User: The target is a Methylobacterium type II toxin-antitoxin system toxin of the RelE/ParE family: MRLRYTPEAADELERILNGISETSPSGGRRVLARIQAATDRLLDQPRSGPPTDLRPMRRTLARPYLIFYTLTEDEVVVVGIRHGARDPATMPDAPSDAP

The starting antibody Fv, numbered sequentially along each chain: VH: EVQLVQSGAEVKKPGASVKVSCKASGYTFTDFAMYWVRQAPGQGLEWIGEIGPKSGATNFNEKFKSRATLTVDTSTSTAYLELSSLRSEDTAVYYCARGFFGGYWGQGTLVTVSS VL: DIQMTQSPSSLSASVGDRVTITCKASQNIGKLLAWFQQKPGKAPKGLIRSIIYQQSGVPSRFSGSGSGTDFTLTISSLQPEDFATYYCQQISATPFTFGQGTKVEIK

Co-folded model of the target and the binder:
């Protein structure tokens, strides 16, 4: 299994890390490490994240963030990353779809 | 599309200062940090420092800390590197790069320091 | 400062060859390492962000591996457009140092 980010998810990850790093450079690195650990677990157990209301999208936790992803035959595709304190109802029904 | 467009080549004498600009477009300028990197002719890459555009907070390679100033102008989406007390060893191509991972780079600015 | 040592300094290979470039950190950096490609007269281009995250638009023949201090960039089937200098960069602690580079030449 390979890990891939959609362009929108990659921009969101970078925006999150830059925002944290402006006030806490070590905090940005810690958040990156948590997200990597979560995606490593997905590469090992791709179906471990529960489904969302929008099939086939799934989610997993990298506290305090939620990672939204889909599966292909050979890829885990991260399609969105959101802070867990955000109201899920204000998120789009699906993050941007990309191959 | 994300673009970083840098100012043109500079020729300076030892002891002078240079200010390189990096104008960003195609994204929300204040959402991403700006890195500065240089490359002396025939040499590898050297990280100079970074600036957070919202706070103005900076981090520097200690080698440059006393001579380098990083600033931004958010109204023009432009980042600046100023390097003072120039030496011949400062002859290099200077790059700006967006973000934590350096995913987008400016075209480079050649700064030549010679008597 | 964290020292990054690449090997080899240069190599020659044929189209279709498997190429391996290594990068060693002077201390444990976890997986906080990126790989860049630079062609003559051009700015560096990101290939792999933080070892396991391949940048969009990068060919699948490029892959990174490693954790801790020892890291590898692999090109599974070298193409003519892959001749360049390759750099690793650690992003664990400032200053975010680069390796000295590995020049890949196509026979």
């Amino acid at each position: 299994m390979r890990l891939r980010y959609t362009p929108e998810a990659a921009d969101e990850l970078e925006r999150i890390l830059n925002g944290i790093s402006e006030t806490s450079p070590s905090g940005g690195r810690r958040v990156l490490a948590r997200i990597q650990a979560a995606t490593d677990r997905l590469l090992d157990q791709p179906r471990s994240g529960p489904p969302t209301d929008l099939r086939p999208m799934r989610r997993t936790l990298a506290r305090p963030y939620l990672i939204f992803y889909t599966l292909t035959e050979d890829e885990v595709v991260v399609v969105g990353i959101r802070h867990g304190a955000r109201d899920p109802a204000t998120m789009p029904d699906a993050p941007s779809d990309a191959p | 599309e994300v673009q970083l467009v840098q100012s043109g080549a500079e020729v300076k004498k030892p002891g002078a200062s240079v200010k390189v600009s990096c104008k960003a477009s195609g994204y929300t300028f204040t959402d991403f940090a700006m890195y500065w990197v240089r490359q002396a002719p025939g040499q590898g890459l050297e990280w100079i420092g970074e600036i957070g555009p919202k706070s103005g907070a900076t981090n520097f390679n200690e080698k440059f800390k006393s001579r380098a100033t990083l600033t931004v102008d958010t109204s023009t989406s432009t980042a600046y590197l100023e390097l003072s007390s120039l030496r011949s060893e400062d002859t290099a191509v200077y790059y700006c790069a967006r973000g934590f991972f350096g995913g987008y780079w400016g075209q480079g600015t050649l700064v030549t320091v010679s008597s | 400062d964290i020292q990054m040592t690449q090997s080899p300094s240069s190599l020659s290979a044929s189209v279709g060859d498997r190429v391996t470039i290594t990068c060693k950190a002077s201390q444990n950096i976890g997986k906080l390492l990126a790989w860049f490609q630079q062609k003559p007269g051009k700015a560096p281009k990101g290939l792999i962000r933080s070892i396991i995250y391949q940048q969009s638009g990068v060919p699948s023949r490029f892959s990174g591996s490693g954790s801790g201090t020892d890291f590898t960039l692999t090109i599974s089937s070298l193409q003519p457009e892959d001749f360049a200098t390759y750099y690793c960069q650690q992003i664990s602690a400032t200053p975010f140092t680069f390796g000295q580079g590995t020049k890949v030449e196509i026979k």

Expert: All structures and binding effects here are computed predictions, not measurements.

User: Are heavy-chain Asp31→Met and Lys54→Asn predicted to strengthen binding?

Expert: No, predicted binding weakens. Asp31 in CDR-H1 starts with a salt bridge to target Arg15, and Lys54 in CDR-H2 with a backbone hydrogen bond to target Glu22. Methionine cannot replace that charge pairing, but the variant has no reliable pose to confirm a cause.

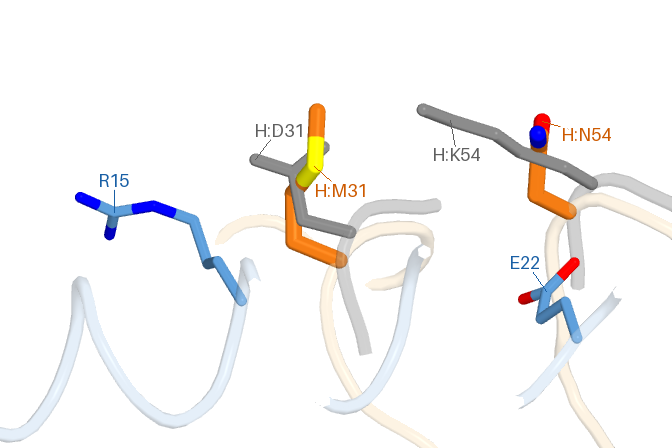
Heavy-chain Asp31→Met and Lys54→Asn near target Arg15 and Glu22, with old side chains gray, new ones orange and target residues blue. Dashes in these pictures mark polar contacts in a single prediction; the text counts only contacts that most of the models share.

User: Are light-chain Ile52→Val, Tyr53→Val and Ser92→Thr a predicted gain, loss or neutral?

Expert: Roughly neutral. In CDR-L2, position 52 trades packing against target Gln36 for a graze of Leu3, while 53 keeps target Tyr5 but loses Ala10. In CDR-L3, Thr92 preserves the backbone bond to target Arg29.

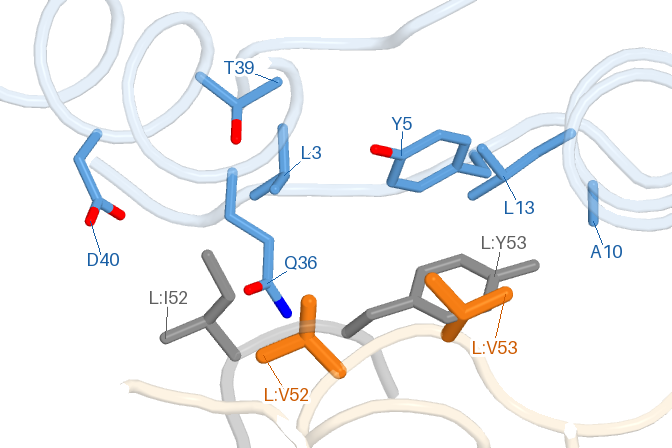
Light-chain Tyr53→Val and Ile52→Val near target Tyr5, Ala10 and Gln36.

User: Do light-chain Lys31→Val, Ser92→Asp and Ala93→Leu compromise binding?

Expert: Yes, in the prediction. Valine cannot form the salt bridge from Lys31 in CDR-L1 to target Asp40, a possible cause. The other changes adjoin target Arg29, but their new contacts are uncertain.

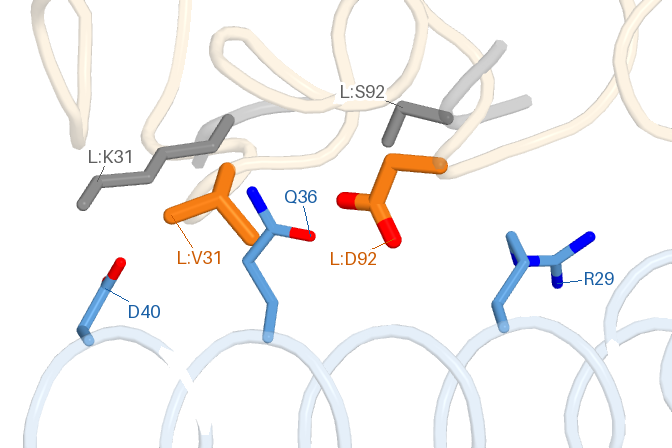
Light-chain Lys31→Val and Ser92→Asp near target Asp40 and Arg29.

User: Summarise the effect of heavy-chain Asp31→Ser and Phe101→Asp with light-chain Ser50→Leu.

Expert: Reduced predicted binding, with no dependable pose. Phe101 in CDR-H3 normally covers target Leu17 and Leu32, a greasy patch unsuited to aspartate. The side chains that bond to target Arg15 and Gln36 also go, so blame cannot be assigned.

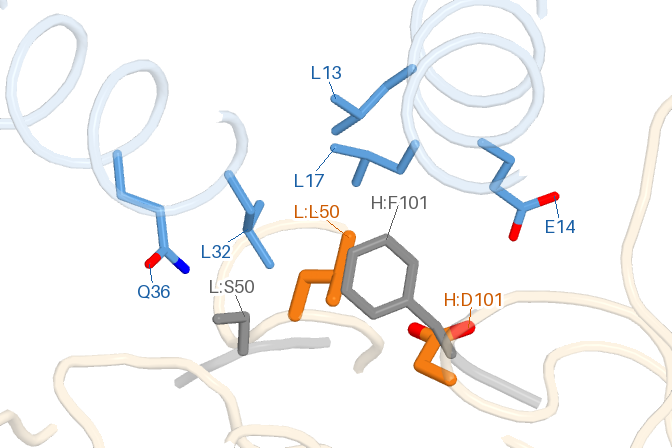
Light-chain Ser50→Leu and heavy-chain Phe101→Asp near target Gln36, Leu17 and Leu32.

User: True or false: heavy-chain Phe100→Leu with light-chain Tyr53→Phe and Ile91→Gln costs some binding.

Expert: False; predicted binding is about the same. Leu100 keeps target Leu17 and Asn18 but loses Leu32 and Glu14. Phe53 adds target Leu13, perhaps compensating, while position 91 stays peripheral.

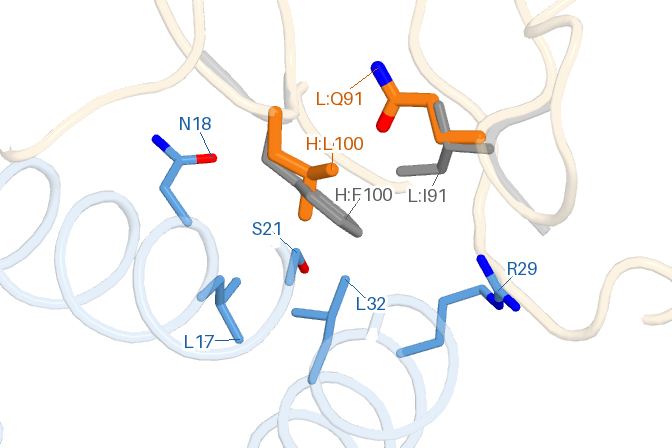
Heavy-chain Phe100→Leu and light-chain Ile91→Gln near target Leu17, Arg29 and Leu32.

User: Do heavy-chain Phe32→Arg and Gly99→His with light-chain Ser92→Glu bring stronger binding?

Expert: No, predicted binding weakens sharply, and the pose is unresolved. Phe32 ordinarily rests against target Glu14, Arg15 and Asn18, with Gly99 close by. Arginine might repel Arg15, and histidine might crowd the helix.

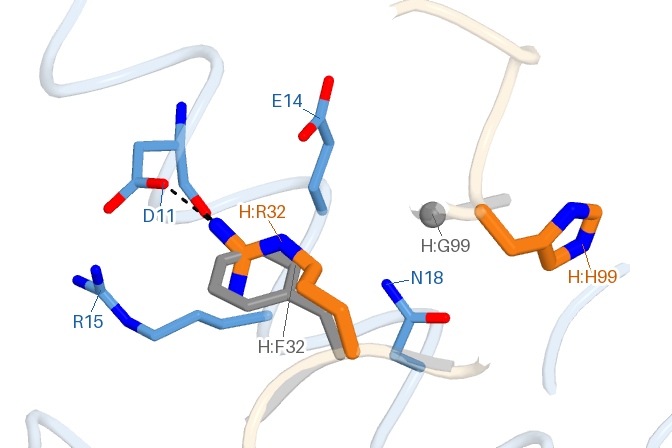
Heavy-chain Phe32→Arg and Gly99→His near target Glu14, Arg15 and Asn18.

User: How would you label heavy-chain Ala33→Asn with Phe100→His?

Expert: About neutral, as modelled. Asn33 skims target Asn18 and Glu22, and the more polar His100 gives up firm packing on the target leucines. New contacts with target Asp11 and Pro7 may offset that.

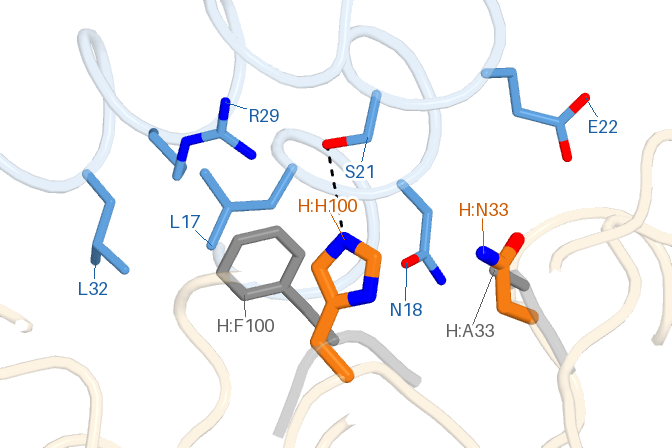
Heavy-chain Phe100→His and Ala33→Asn near target Leu17, Asn18 and Glu22.

User: Does heavy-chain Arg98→Asn with light-chain Lys31→His and Leu32→Val compromise binding?

Expert: Yes, that is the prediction. Arg98 pairs with target Asp11 and Glu14, Lys31 with Asp40, and the binder's Leu32 lies against target Arg29 and Leu32. Removing two positive charges facing acids plausibly hurts, though the variant cannot be placed reliably.

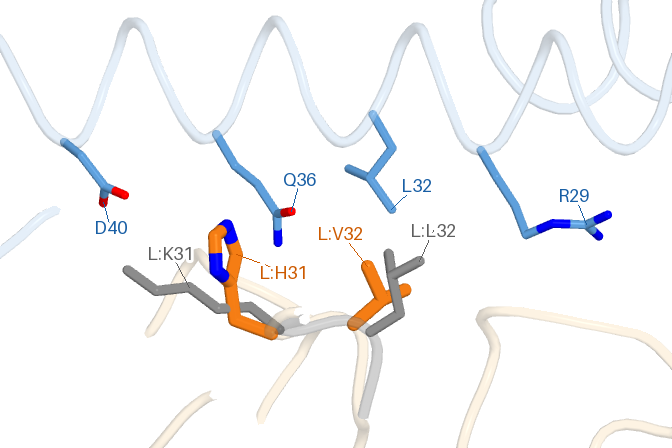
Light-chain Lys31→His and Leu32→Val, laid onto the earlier pose, near target Leu32 and Asp40.

User: What follows from heavy-chain Phe32→Asn with light-chain Ile91→Asn and Ser92→Asp?

Expert: Reduced predicted binding, with uncertain geometry. Asparagine offers the target helix around Arg15 less surface than Phe32. However, every variant with an acid at light-chain 92 has also fared worse, despite nearby target Arg29, so the cause stays open.

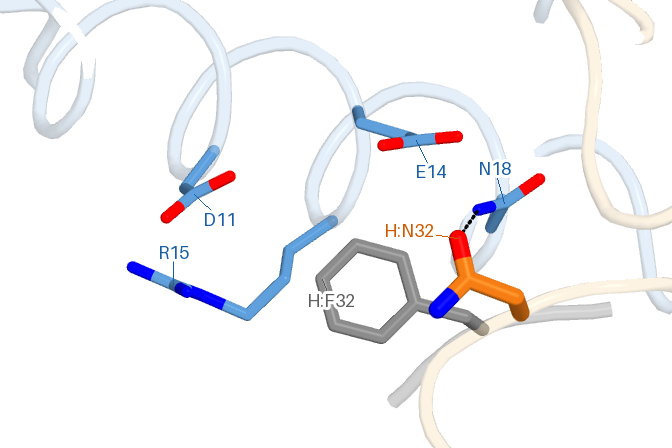
Heavy-chain Phe32→Asn near target Glu14, Arg15 and Asn18.

User: True or false: light-chain Ile52→Gly and Tyr53→Met cost some binding.

Expert: False; predicted binding improves greatly, and this becomes the working design. Gly52 exchanges packing on target Gln36 for a backbone-to-backbone hydrogen bond with Tyr5. Flexible Met53 covers target Tyr5, Ala10 and now Leu13, while light-chain Arg49 gains a salt bridge to target Asp11. Shedding a side chain may let the loop approach the target's strand, though neither change is tested alone.

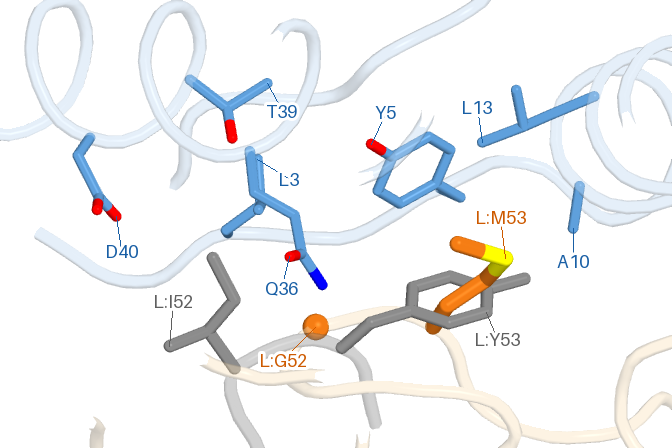
Light-chain Tyr53→Met and Ile52→Gly near target Tyr5, Ala10 and Leu13.

User: Do heavy-chain Tyr35→Gln and light-chain Gly30→Ile strengthen binding over the working design?

Expert: Yes, stronger binding is predicted, and both carry forward. Ile30 in CDR-L1 brushes target Ala33, which glycine does not reach. Position 35 makes no lasting target contact either way, so the contacts explain little.

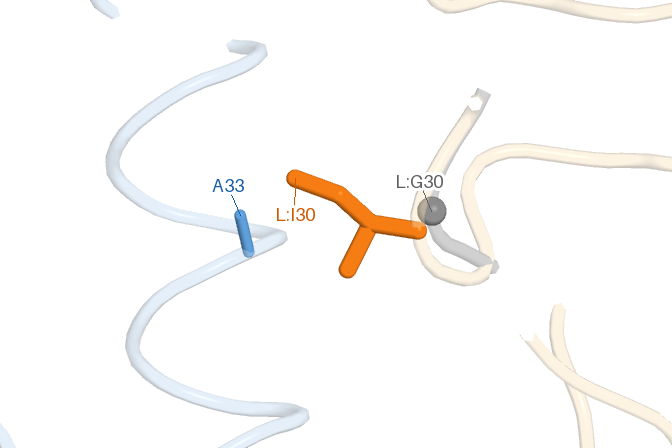
Light-chain Gly30→Ile near target Ala33.

User: Gain, loss or neutral for light-chain Ile91→Asn and Phe96→Leu?

Expert: A predicted loss. In CDR-L3, Asn91 adds a side-chain hydrogen bond to target Arg29, but Leu96 hardly reaches that arginine, which Phe96 packs against. Light-chain Leu32 also loses it, so the lost packing may outweigh the bond.

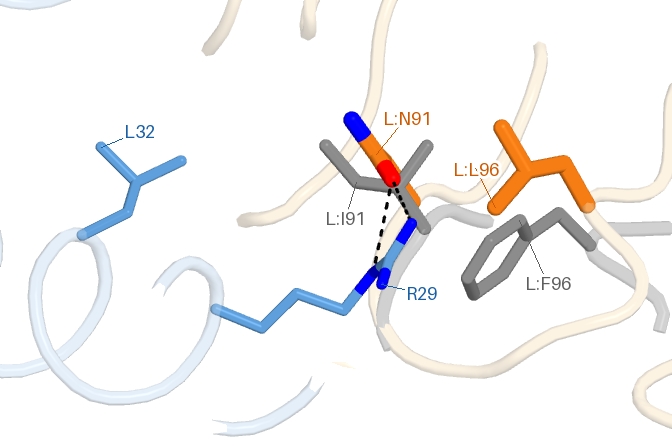
Light-chain Ile91→Asn and Phe96→Leu near target Arg29 and Leu32.

User: Do light-chain Ile91→Asn and Phe96→Leu, together with heavy-chain Gln35→Tyr, compromise binding?

Expert: No, they are a predicted improvement, and all three join the working design. Asn91 bonds to target Arg29 through its side chain instead of its backbone, and Leu96 again only grazes it. Heavy-chain Glu50 now forms a salt bridge with Arg29 and packs against target Pro25. Only Tyr35 distinguishes this from the previous trial. Lacking steady target contact, it presumably helps by shaping its neighbours.

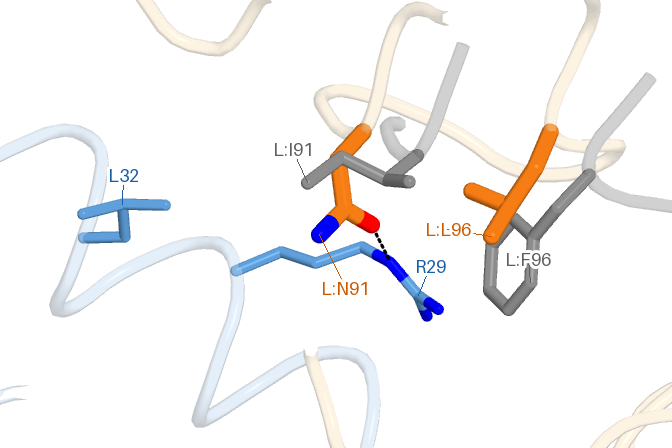
Light-chain Ile91→Asn and Phe96→Leu beside target Arg29 and Leu32.

User: Summarise the consequence of heavy-chain Asp31→Asn with light-chain Thr94→Gln.

Expert: Greatly reduced predicted binding. Position 31 only skims target Asn18 before and after, while 94 in CDR-L3 stays marginal near target Arg29. Heavy-chain Phe100 loses target Ser21, but these small shifts hardly explain the drop.

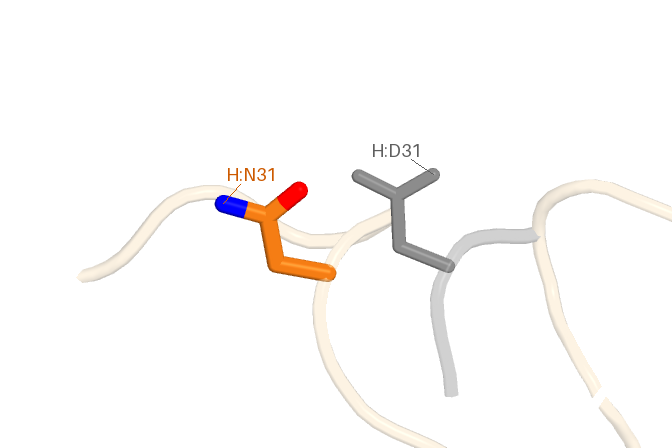
Heavy-chain Asp31→Asn, with no target residue close enough to draw.

User: True or false: heavy-chain Ser55→Gln and light-chain Ile30→Gln cost some binding.

Expert: True, much predicted binding is lost. Ile30 by now packs against target Ala33, Gln36 and Ala37, whereas polar Gln30 merely brushes Ala33. Gln55 packs against target Glu22 but loses serine's hydrogen bond to its backbone. Either could matter.

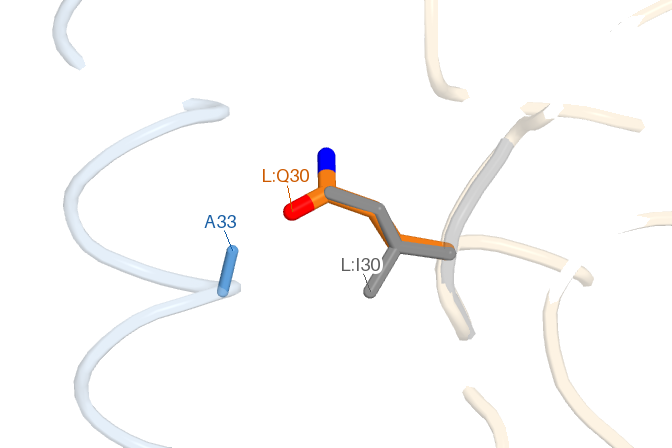
Light-chain Ile30→Gln near target Ala33, with the old binder laid onto the new pose.

User: Do light-chain Ile51→Thr and Met53→Phe bring stronger binding?

Expert: No, predicted binding falls steeply. Thr51 loses the backbone bond to target Gln36, and Phe53 keeps target Tyr5 and Ala10 but misses Leu13. Phenylalanine reaches Leu13 in an earlier, neutral variant, so the trouble may lie with Thr51 or the altered loop.

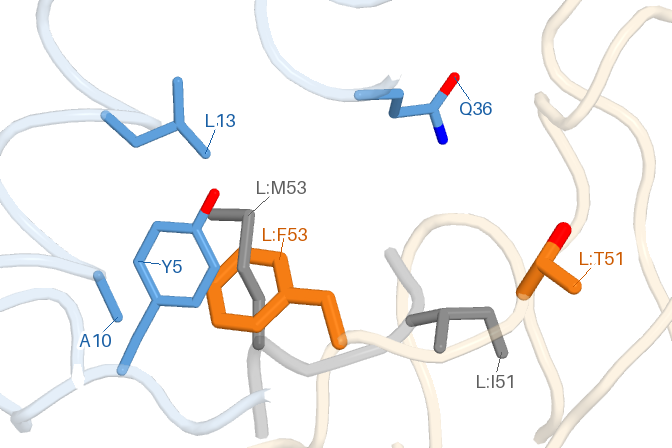
Light-chain Met53→Phe and Ile51→Thr near target Tyr5, Leu13 and Gln36.

User: How would you label heavy-chain Pro53→Asn with light-chain Asn91→Tyr?

Expert: A large predicted loss. Asn53 in CDR-H2 gains a backbone bond to target Glu22, which proline only grazes. Tyr91 swaps the hydrogen bond to target Arg29 for packing on Leu32, while light-chain Ile30 loses target Ala33 and Gln36. The bulky ring may displace neighbours, or removing proline may loosen its loop.

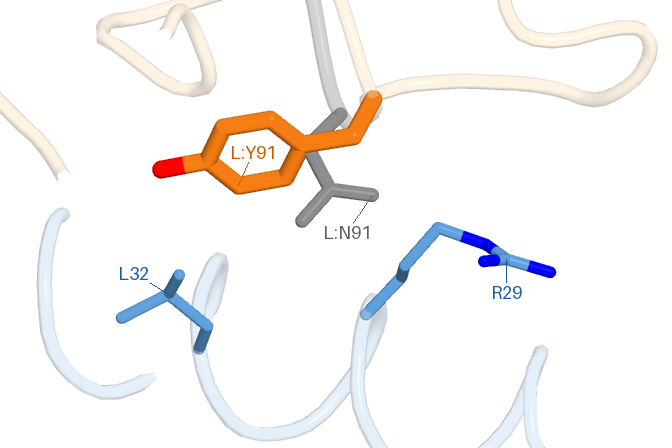
Light-chain Asn91→Tyr near target Arg29 and Leu32.

User: Which design is best overall, and what does this target want?

Expert: The best carries light-chain Gly30→Ile, Ile52→Gly, Tyr53→Met, Ile91→Asn and Phe96→Leu, with the original heavy chain. It has a confident pose and is predicted to bind far better than the start: VH: EVQLVQSGAEVKKPGASVKVSCKASGYTFTDFAMYWVRQAPGQGLEWIGEIGPKSGATNFNEKFKSRATLTVDTSTSTAYLELSSLRSEDTAVYYCARGFFGGYWGQGTLVTVSS VL: DIQMTQSPSSLSASVGDRVTITCKASQNIIKLLAWFQQKPGKAPKGLIRSIGMQQSGVPSRFSGSGSGTDFTLTISSLQPEDFATYYCQQNSATPLTFGQGTKVEIK

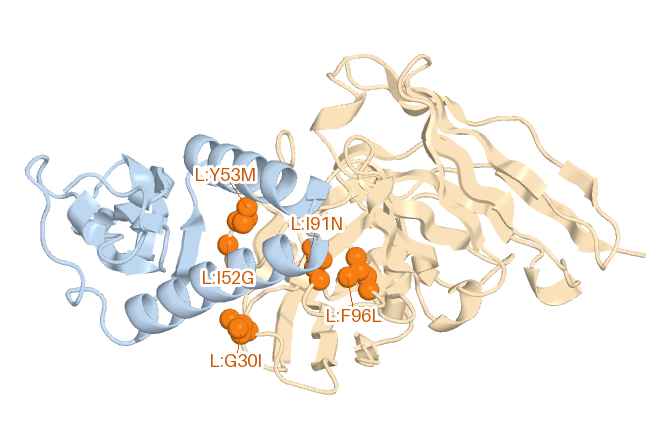
The final complex, with the target pale blue, the binder pale orange and changed side chains as orange spheres.

The predictions favor hydrophobic cover for the target's helices: heavy-chain Phe100 and Phe101 over Leu17 and Leu32, light-chain Ile30 over Ala33 and Ala37, and light-chain Met53 over Ala10 and Leu13. Position 100 tolerates some variation. They also favor glycine at light-chain 52, whose backbone meets the target's strand at Tyr5.

Around these, they favor matched charges: light-chain Lys31 with target Asp40, light-chain Arg49 with target Asp11 and Glu14, and heavy-chain Glu50 with target Arg29. Small polar residues supply hydrogen bonds: light-chain Ser50 to target Gln36, heavy-chain Ser55 to target Glu22, and light-chain Asn91 to target Arg29, with heavy-chain Tyr35 retained.

They disfavor removing those charges, placing polar residues at heavy-chain 32 or 101 or light-chain 30, acids at light-chain 92, and a bulky ring at light-chain 91, although each warning rests on changes tried in combination.